# Substitutions in an antibody Fv against an ABC transporter ATP-binding protein

The target is a bacterial ABC transport system ATP-binding protein.

Target sequence: MARALVKAPQIILADEPTAALDHNTSIEVLRVIEKIVKKGATMIMVTHNEEIARMADRIVRIKDGVVFSIKENEHPSLADELEW

Starting Fv, numbered sequentially along each chain: VH: QVQLVQSGAEVKKPGSSVKVSCKASGGSINDFAVSWVRQAPGQGLEWMGWIIPIFDVTNYAQKFQGRVIITADESSNTAYMELNSLKSEDTAVYYCAKDMGDLGSPRGMTFEGPLDIWGQGTMVTVSS VL: DIVLTQTPLSLPVSLGDQASISCRSSQSVSPSNTWNSLHWYLQKPGQSPKLLIYKISNRYSGVPDRFSGSGSGTDFTLKISRVEAEDLGVYFCSQSIPLLWTTFGAGTKLELK

The predicted pose of the binder on its target:
């Protein structure tokens, strides 16, 4: 059943959600983020970690205060698939 | 301004369960994450878990995994914490508390970490 | 899990004294406005805890400016420039990782000599 709850996307902002965390703790945070996104949330995340970027549906890179590139990711990685 | 009002004190026997309610007013329960924190007499604060009511997502402290169930009901604007298989060491004041973030913001949802609004606490006494 | 060590556990003061409470974390806190951060709560006798300082140094609404938080890495301090009677109670430091957990130090009781 497609629930009506997923028709109203809700935007969640996360600024460096894994900063200063060890690897295992970082994966735990990312798993919860995955769960919330599967419930219909749109996540906007700022990160310096290129491995975490592999999880995103869309990657926006900013250089010198302007958008440098936008990449759509057809096959986002799961938290458990990251190598770092 | 959000307020959290909890259910009254309870006296329970070992092996039973307790369900504490936390009713929000001045805002929707869907607008914030709710944590449950307990405090045994004369002791410090112990975080038990949280719920994000709008997504029905929970996370529990490992110590309580398997014994605690945290739920929320939008229609009654109430969060609940159920603790099963009670022992005498579960005697404590149980608090609900709201995450400082705002999940109802039109500019984007935030989770912050600090617990800025607390309920008044519910004393649960477990004795034979 | 994160362990927070508060010192001292009891801090006797006279009204008007400066007070300083330390918190050491087993896990480093990021220096900026990140999710992994350290906070301070005050629990007065017979009351629920109240948020005092969040994200190291930000005073919560209504908190007097005699309270200040500082620190970085694993070492953090709460200072009260002039203790007043309403400041008595137990101070808890807390480290939160949003979406995962929150942990608390054992508390520091600020009490009259």
């Amino acid at each position: 059943m497609a629930r009506a709850l997923v028709k109203a996307p809700q935007i969640i902002l996360a600024d460096e959600p894994t900063a200063a965390l060890d690897h295992n703790t970082s994966i735990e945070v990312l798993r919860v983020i995955e769960k919330i996104v599967k419930k219909g949330a749109t996540m906007i995340m700022v990160t310096h970690n290129e491995e975490i970027a592999r999880m995103a549906d869309r990657i926006v890179r900013i250089k010198d205060g302007v958008v440098f590139s936008i990449k759509e990711n057809e096959h986002p990685s799961l938290a458990d698939e990251l190598e770092w | 301004q959000v307020q959290l009002v909890q259910s009254g004190a309870e006296v329970k026997k070992p092996g039973s369960s307790v369900k504490v309610s936390c009713k929000a007013s001045g805002g929707s329960i869907n607008d914030f994450a709710v944590s449950w924190v307990r405090q045994a007499p004369g002791q410090g604060l112990e975080w038990m878990g949280w719920i994000i009511p709008i997504f029905d997502v929970t996370n529990y402290a490992q110590k309580f995994q398997g014994r605690v169930i945290i739920t929320a009901d939008e229609s009654s604007n109430t969060a609940y914490m159920e603790l099963n298989s009670l022992k005498s060491e579960d005697t404590a004041v149980y608090y609900c508390a709201k995450d400082m973030g705002d999940l109802g913001s039109p500019r984007g949802m935030t989770f912050e970490g600090p617990l800025d609004i607390w309920g008044q606490g519910t004393m649960v006494t477990v004795s034979s | 899990d994160i362990v927070l060590t508060q010192t001292p556990l009891s801090l006797p003061v006279s009204l008007g004294d400066q007070a300083s409470i330390s918190c050491r974390s087993s896990q480093s806190v990021s220096p900026s406005n990140t999710w992994n951060s350290l906070h301070w709560y005050l629990q007065k006798p017979g009351q629920s805890p109240k948020l005092l300082i969040y994200k190291i140094s930000n005073r919560y609404s209504g908190v007097p400016d005699r309270f200040s938080g500082s620190g970085s890495g694993t070492d953090f301090t709460l200072k009260i420039s002039r203790v007043e009677a309403e400041d008595l109670g137990v101070y808890f430091c807390s480290q939160s990782i949003p979406l995962l957990w929150t942990t608390f130090g054992a508390g520091t009781k600020l009490e009259l000599k």

Every structure and binding change here comes from prediction, not experiment.

## The light-chain loops and CDR-H2

The first variant is light-chain S30->Y + L99->F. S30 grazes target A19 and A20, while L99 rests against V32, I33 and I36 on the target helix. Predicted affinity stays about level, so the starting design remains the parent. Y30 packs against both alanines and F99 keeps the leucine's partners, but heavy-chain F111 loses target I12. The extra aromatic bulk may simply trade one contact for another.

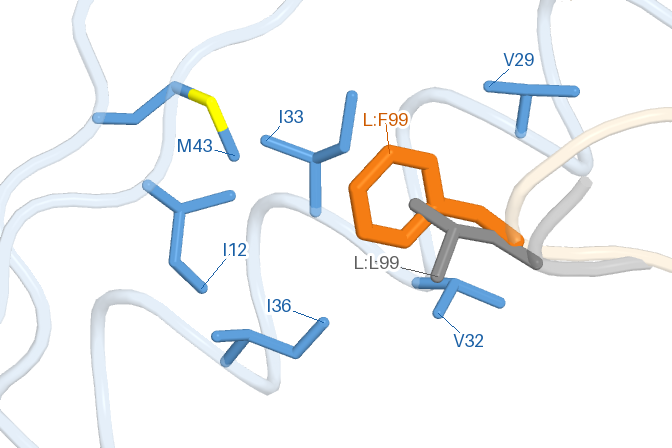
Light-chain L99->F near target V32, I33 and I36, with the old side chain gray, the new one orange and target residues blue. Throughout, dashed lines are the polar contacts of just the one model drawn; only those that persist from model to model count as bonds in the text.

Light-chain N36->D + L99->F repeats the phenylalanine and replaces an asparagine that lies against target L21. The modelled interaction is about as strong as before. D36 only brushes target A20, light-chain W101 picks up target E28, and heavy-chain F111 again leaves target I12. In both pairings, F99 reaches nothing that leucine does not.

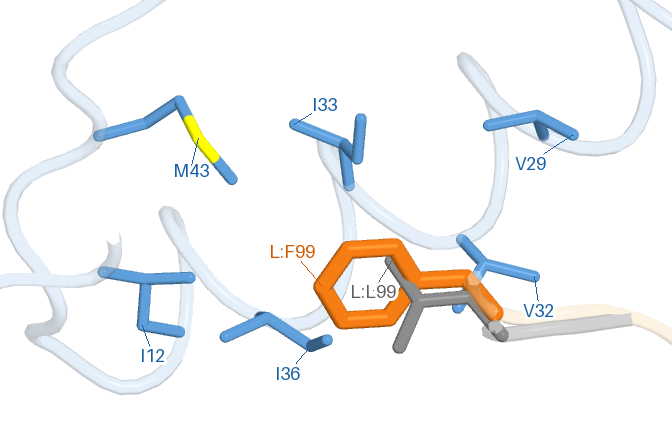
Light-chain L99->F among target V29, V32, I33 and I36.

Next comes heavy-chain F55->Y + light-chain W101->R. F55 sits among target I12, I36, K39 and A41, with a backbone hydrogen bond to K39, and W101 leans on target T25. Predicted binding hardly moves. R101 forms a salt bridge with target E28, but Y55 keeps only the packing on K39 and A41, so a gain and a loss may be cancelling.

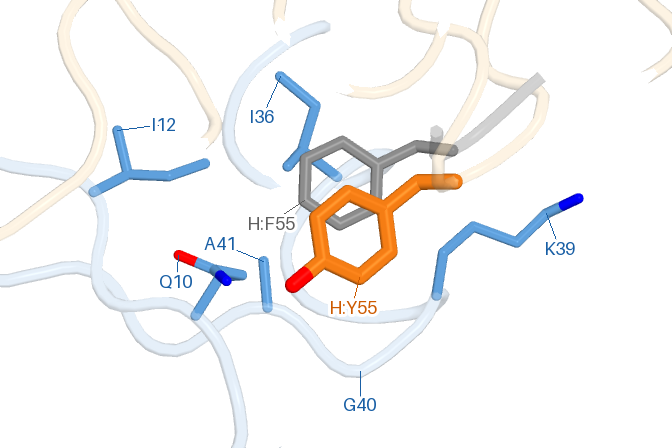
Heavy-chain F55->Y beside target I12, I36, K39 and A41.

## CDR-L1 and the target loop around A20

In light-chain Q27->I + V29->F, the original glutamine hydrogen-bonds to the backbone of target A20 and contacts L21, while the valine just reaches A20. There is no clear predicted gain or loss. I27 cannot make that side-chain hydrogen bond and only skims A20, and F29 finds no stable partner, suggesting that the bond is dispensable.

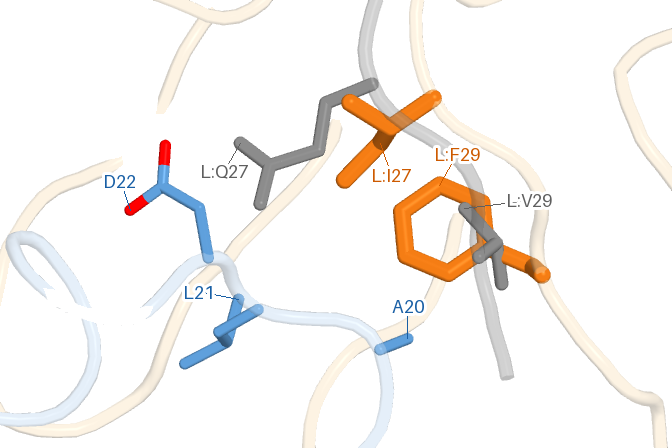
Light-chain Q27->I + V29->F near target A20, L21 and D22.

Light-chain S28->G + S30->T changes two serines that lightly touch target A20, with S30 also grazing A19. Expected affinity is similar to the parent's. G28 has no lasting contact and T30 remains marginal, as would fit positions on the rim.

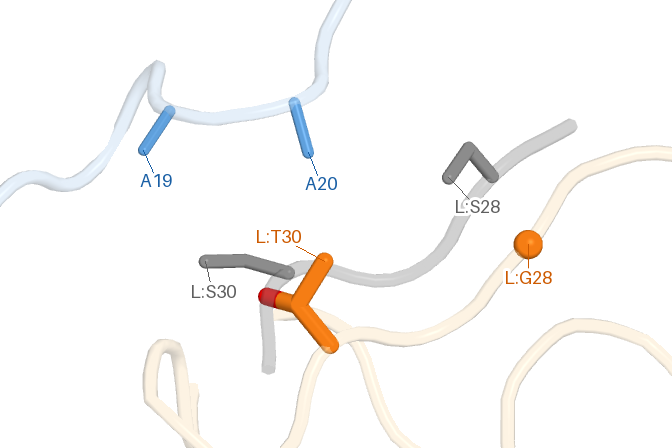
Light-chain S28->G + S30->T beside target A19 and A20.

With light-chain S30->D + T34->S, the same S30 changes alongside a threonine that brushes target D15. The pair is predicted to leave binding much as it is. D30 only skirts target A20, and S34 has no settled contact, so probably little is given up or added.

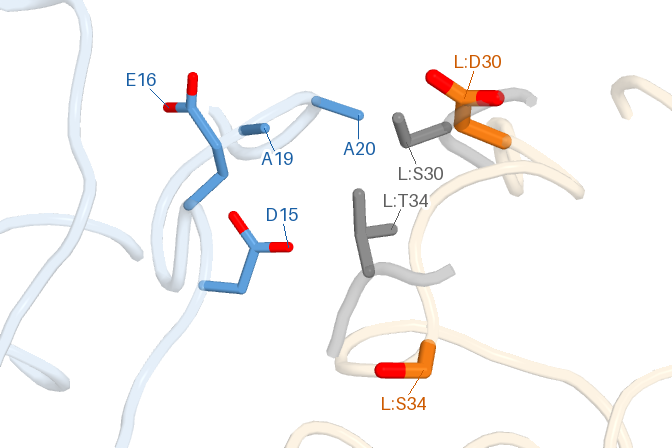
Light-chain S30->D + T34->S near target D15, E16, A19 and A20.

Heavy-chain D56->Q + light-chain N36->V replaces an aspartate at the edge of target K39 and the asparagine on target L21. Modelled strength holds steady. V36 packs against target A20 and L21, a sensible nonpolar match. However, Q56 loses touch with the target and heavy-chain F111 comes off target I12, which may offset any benefit.

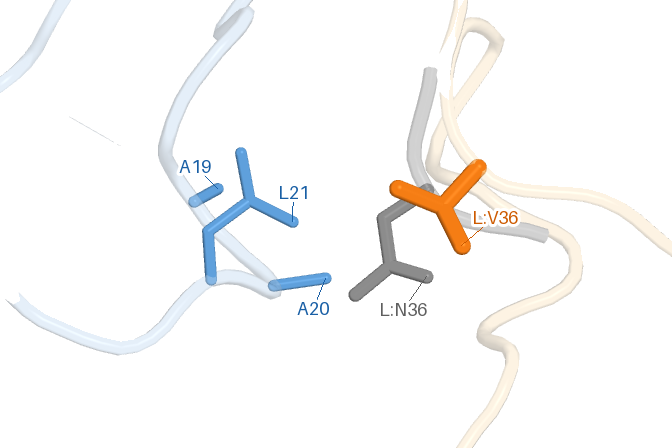
Light-chain N36->V with target A19, A20 and L21.

## The CDR3 loops and their neighbors

Before heavy-chain G108->P + light-chain L100->Y, the glycine lightly contacts I11 and L13 on a target strand, and the leucine lies on E28 and V29 of the target helix. Predicted affinity is essentially unchanged, and the starting design is still the parent. P108 packs on both strand residues, and Y100 adds target T25. The contacts do not explain why this extra packing brings no gain.

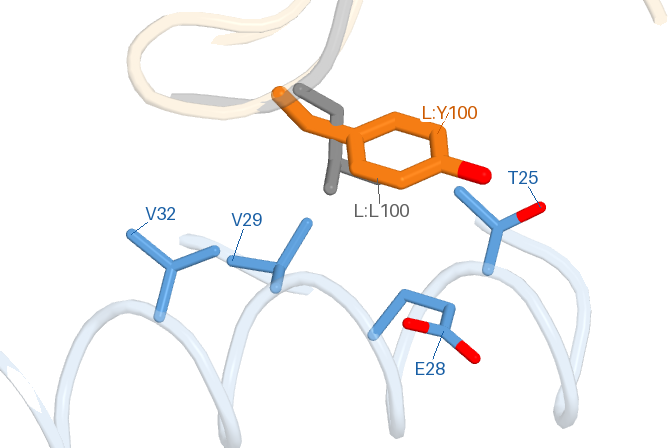
Light-chain L100->Y near target T25, E28, V29 and V32.

Light-chain P31->E + W101->R replaces a proline with no steady target partner and the tryptophan on target T25. Predicted affinity rises, and this variant becomes the parent. R101 forms a salt bridge with target E28, while E31 stays off the target. Charge pairing is a plausible cause, with heavy-chain F55->Y perhaps masking it earlier. Neither substitution is tested alone, though, and removing the proline could also reshape CDR-L1.

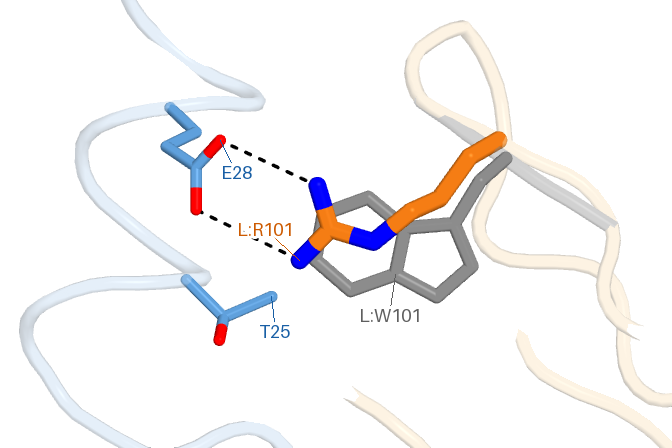
Light-chain W101->R beside target T25 and E28.

On this parent, light-chain N36->Y + L100->G alters the asparagine against target L21 and the leucine against target E28 and V29. The modelled interaction gets weaker, so the parent stays. Y36 still meets L21, but G100 scarcely reaches V29. Despite some new contacts elsewhere, heavy-chain I52 loses target I36, and heavy-chain T58 and M109 lose backbone hydrogen bonds to target K35 and L13, respectively. Glycine may leave the helix unsupported, or tyrosine may crowd its site.

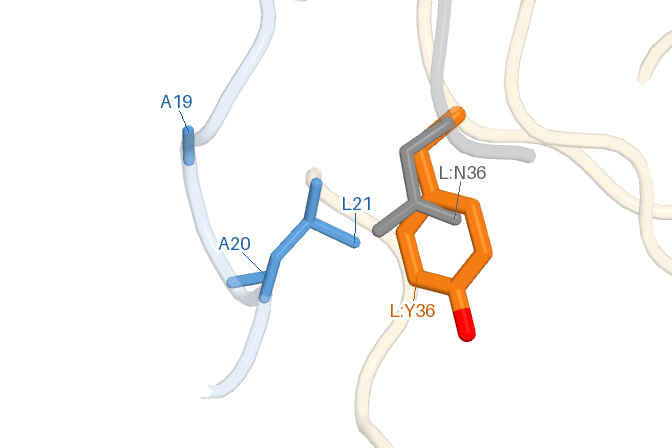
Light-chain N36->Y near target A19, A20 and L21.

Light-chain S28->R + I97->Y exchanges a serine grazing target A20 and an isoleucine packed on target L21. This is predicted to impair binding and is not kept. R28 has no stable contact, while Y97 retains L21 and hydrogen-bonds to the backbone of target P17. The binding pose shifts, and heavy-chain I52 and M109 lose packing on target I36 and I11, respectively. Accommodating the larger ring may cost more than its hydrogen bond returns.

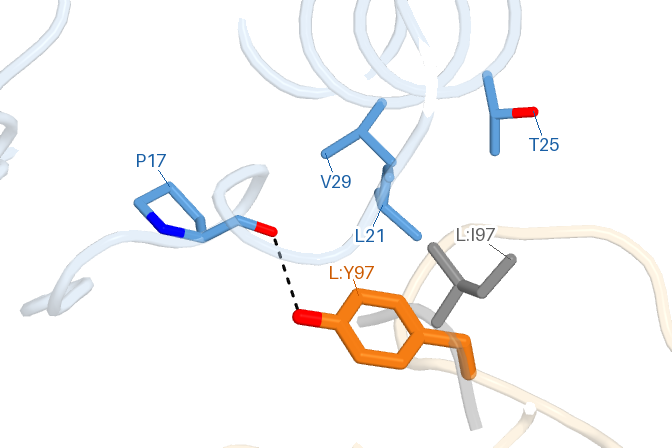
Light-chain I97->Y among target P17, L21, T25 and V29.

In light-chain S30->D + P98->V, the outgoing serine just touches target A20 and the proline has no regular contact. The result is a predicted gain, and both substitutions join the parent. D30 grazes target A19 and A20, and V98 grazes target V29. Some contacts disappear, including the backbone hydrogen bond between heavy-chain M109 and target L13, so contacts do not explain the gain. Since S30->D was neutral in an earlier pairing, relaxing CDR-L3 by removing its proline is one possibility.

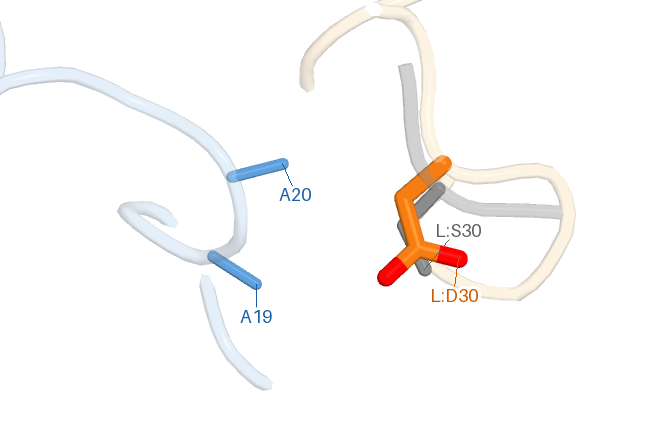
Light-chain S30->D beside target A19 and A20.

## The nonpolar face of the target helix and its adjoining loop

Light-chain L99->F + L100->I changes neighboring leucines, the first now on target I36 and the second on target E28 and V29. Predicted affinity falls, leaving the parent in place. F99 adds target V32 and I100 keeps the same partners, so the loss is not evident from contacts. Isoleucine's branching near the backbone may fit poorly, or phenylalanine, tolerated earlier, may not suit the altered loop.

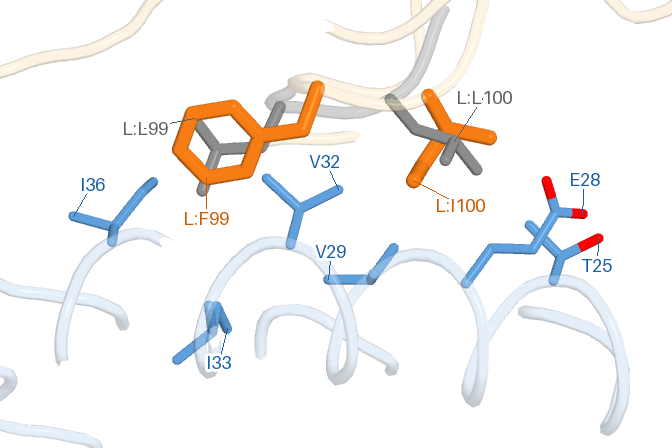
Light-chain L99->F + L100->I along target E28, V29, V32 and I36.

Light-chain W35->I + I97->Q replaces the tryptophan covering target A14 and P17 and the isoleucine on target L21. The variant is expected to be a much weaker binder and is dropped. I35 contacts L21 instead, and Q97 merely brushes target T25. Light-chain Q27 and L99 and heavy-chain F111 also lose contacts. Shrinking one nonpolar side chain while making another polar probably undermines a shared hydrophobic patch, though their effects cannot be separated.

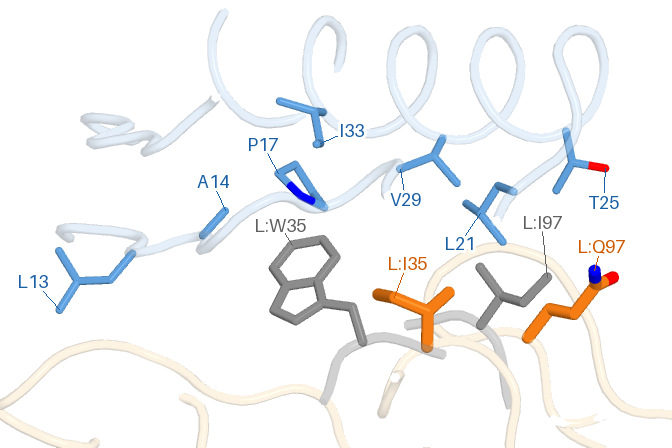
Light-chain W35->I + I97->Q near target A14, P17, L21 and T25.

Heavy-chain V57->G + light-chain L99->S involves two residues that pack on target I36, with V57 also touching target K35. The predicted loss is large, and the parent is retained. No reliable bound structure emerges, so the new contacts are unknown. A reasonable inference is that stripping nonpolar side chains from both chains leaves too little to hold the helix.

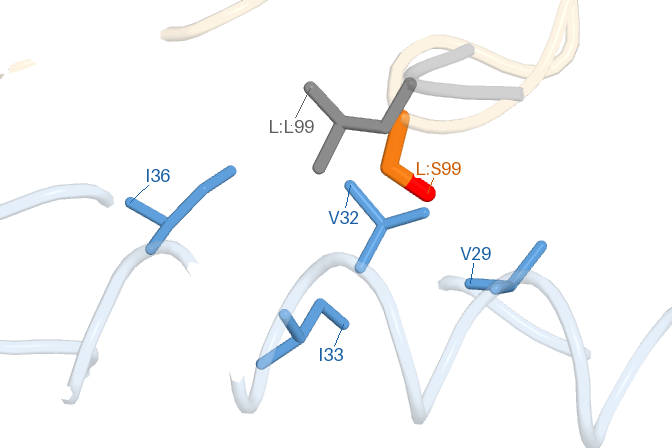
Light-chain L99->S with target V29, V32, I33 and I36.

## The heavy-chain loops and CDR-L1

Heavy-chain A33->Q + light-chain T34->S changes two residues that lack steady target contacts in this parent. The modelled interaction gets stronger, and both are carried forward. Neither new residue engages the target consistently, but light-chain D30 now packs on target A20. An indirect effect on loop position seems plausible. T34->S also appeared in a neutral pair, but on a different parent, so the credit remains uncertain.

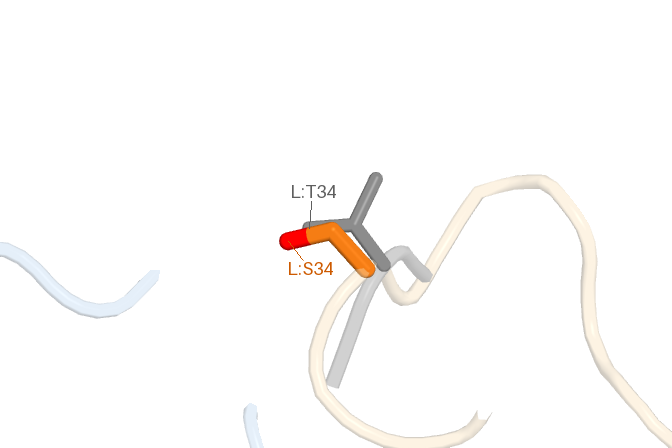
Light-chain T34->S, with no target residue near enough to draw.

In heavy-chain W50->Y + G108->N, the tryptophan starts against target V32 and the glycine skims target P9 and I11. Predicted affinity stays roughly the same, as does the parent. Y50 only grazes V32, and N108 lightly touches target I11 and L13. Light-chain L99 now packs on V32, perhaps compensating for the smaller ring.

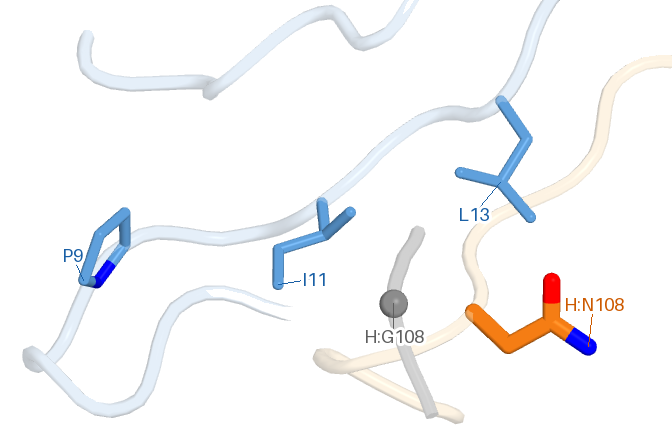
Heavy-chain G108->N beside target P9, I11 and L13.

Heavy-chain F55->Y + light-chain N36->L replaces the phenylalanine now among target Q10, I36, K39 and A41, and the asparagine on target L21. The pair is predicted to impair binding and is not adopted. Y55 gains a backbone hydrogen bond to K39 but loses Q10 and I36. Light-chain L36 keeps L21, while light-chain D30 loses its packing on target A20. Both Y55 variants give up I36, suggesting that the hydroxyl suits this largely nonpolar site poorly.

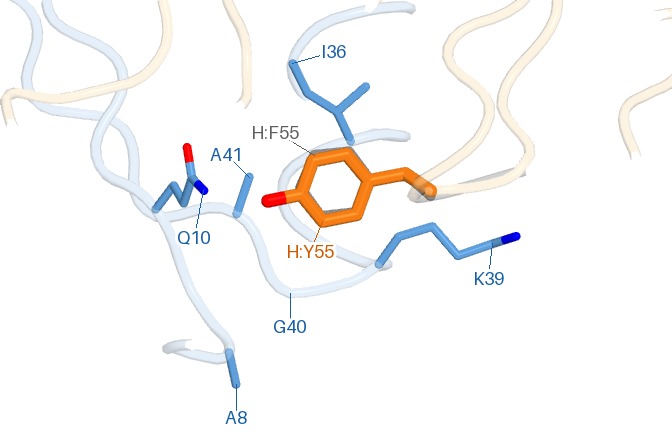
Heavy-chain F55->Y near target Q10, I36, K39 and A41.

## The whole interface

The best design carries heavy-chain A33->Q and light-chain S30->D + P31->E + T34->S + P98->V + W101->R. It is expected to be a much stronger binder than the starting Fv, and its interface is modelled with confidence.

Final sequence: VH: QVQLVQSGAEVKKPGSSVKVSCKASGGSINDFQVSWVRQAPGQGLEWMGWIIPIFDVTNYAQKFQGRVIITADESSNTAYMELNSLKSEDTAVYYCAKDMGDLGSPRGMTFEGPLDIWGQGTMVTVSS VL: DIVLTQTPLSLPVSLGDQASISCRSSQSVDESNSWNSLHWYLQKPGQSPKLLIYKISNRYSGVPDRFSGSGSGTDFTLKISRVEAEDLGVYFCSQSIVLLRTTFGAGTKLELK

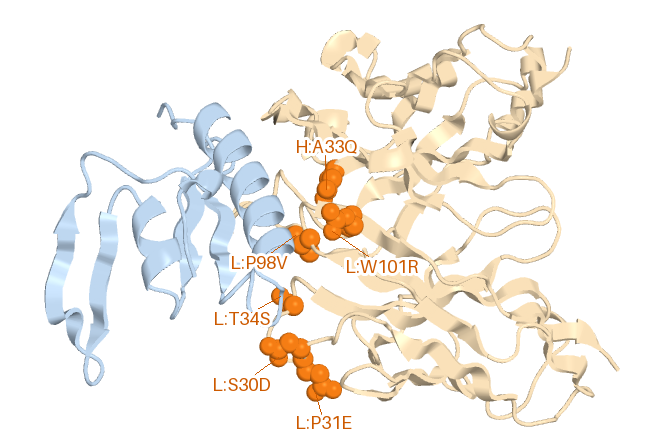
The final complex, with the target pale blue, the binder pale orange and side chains that differ from the start as orange spheres.

The predictions favor nonpolar coverage of the target's helix and adjoining loop. On the light chain, that means a large aromatic at W35 for target A14, P17, V29 and I33, and aliphatic side chains at I97 for target L21 and at L100 for target E28 and V29. Beside them, a positive charge at light-chain R101 pairs with target E28.

On the heavy chain, the favored design keeps hydrophobic F55 and V57 around target I36, with the more tolerant W50 on target V32. Heavy-chain M109 and F111 cover target I12, and the M109 backbone hydrogen-bonds to that of target I11.

The predictions disfavor variants that cut heavy-chain V57 or light-chain W35, L99 or L100 down to smaller residues, or that put tyrosine or glutamine at light-chain I97. Tyrosine at heavy-chain F55 and phenylalanine at light-chain L99 never accompany a gain. These lessons all come from paired substitutions, but together they favor preserving the hydrophobic center, matching the charge at its edge, and varying loop positions that have little direct contact.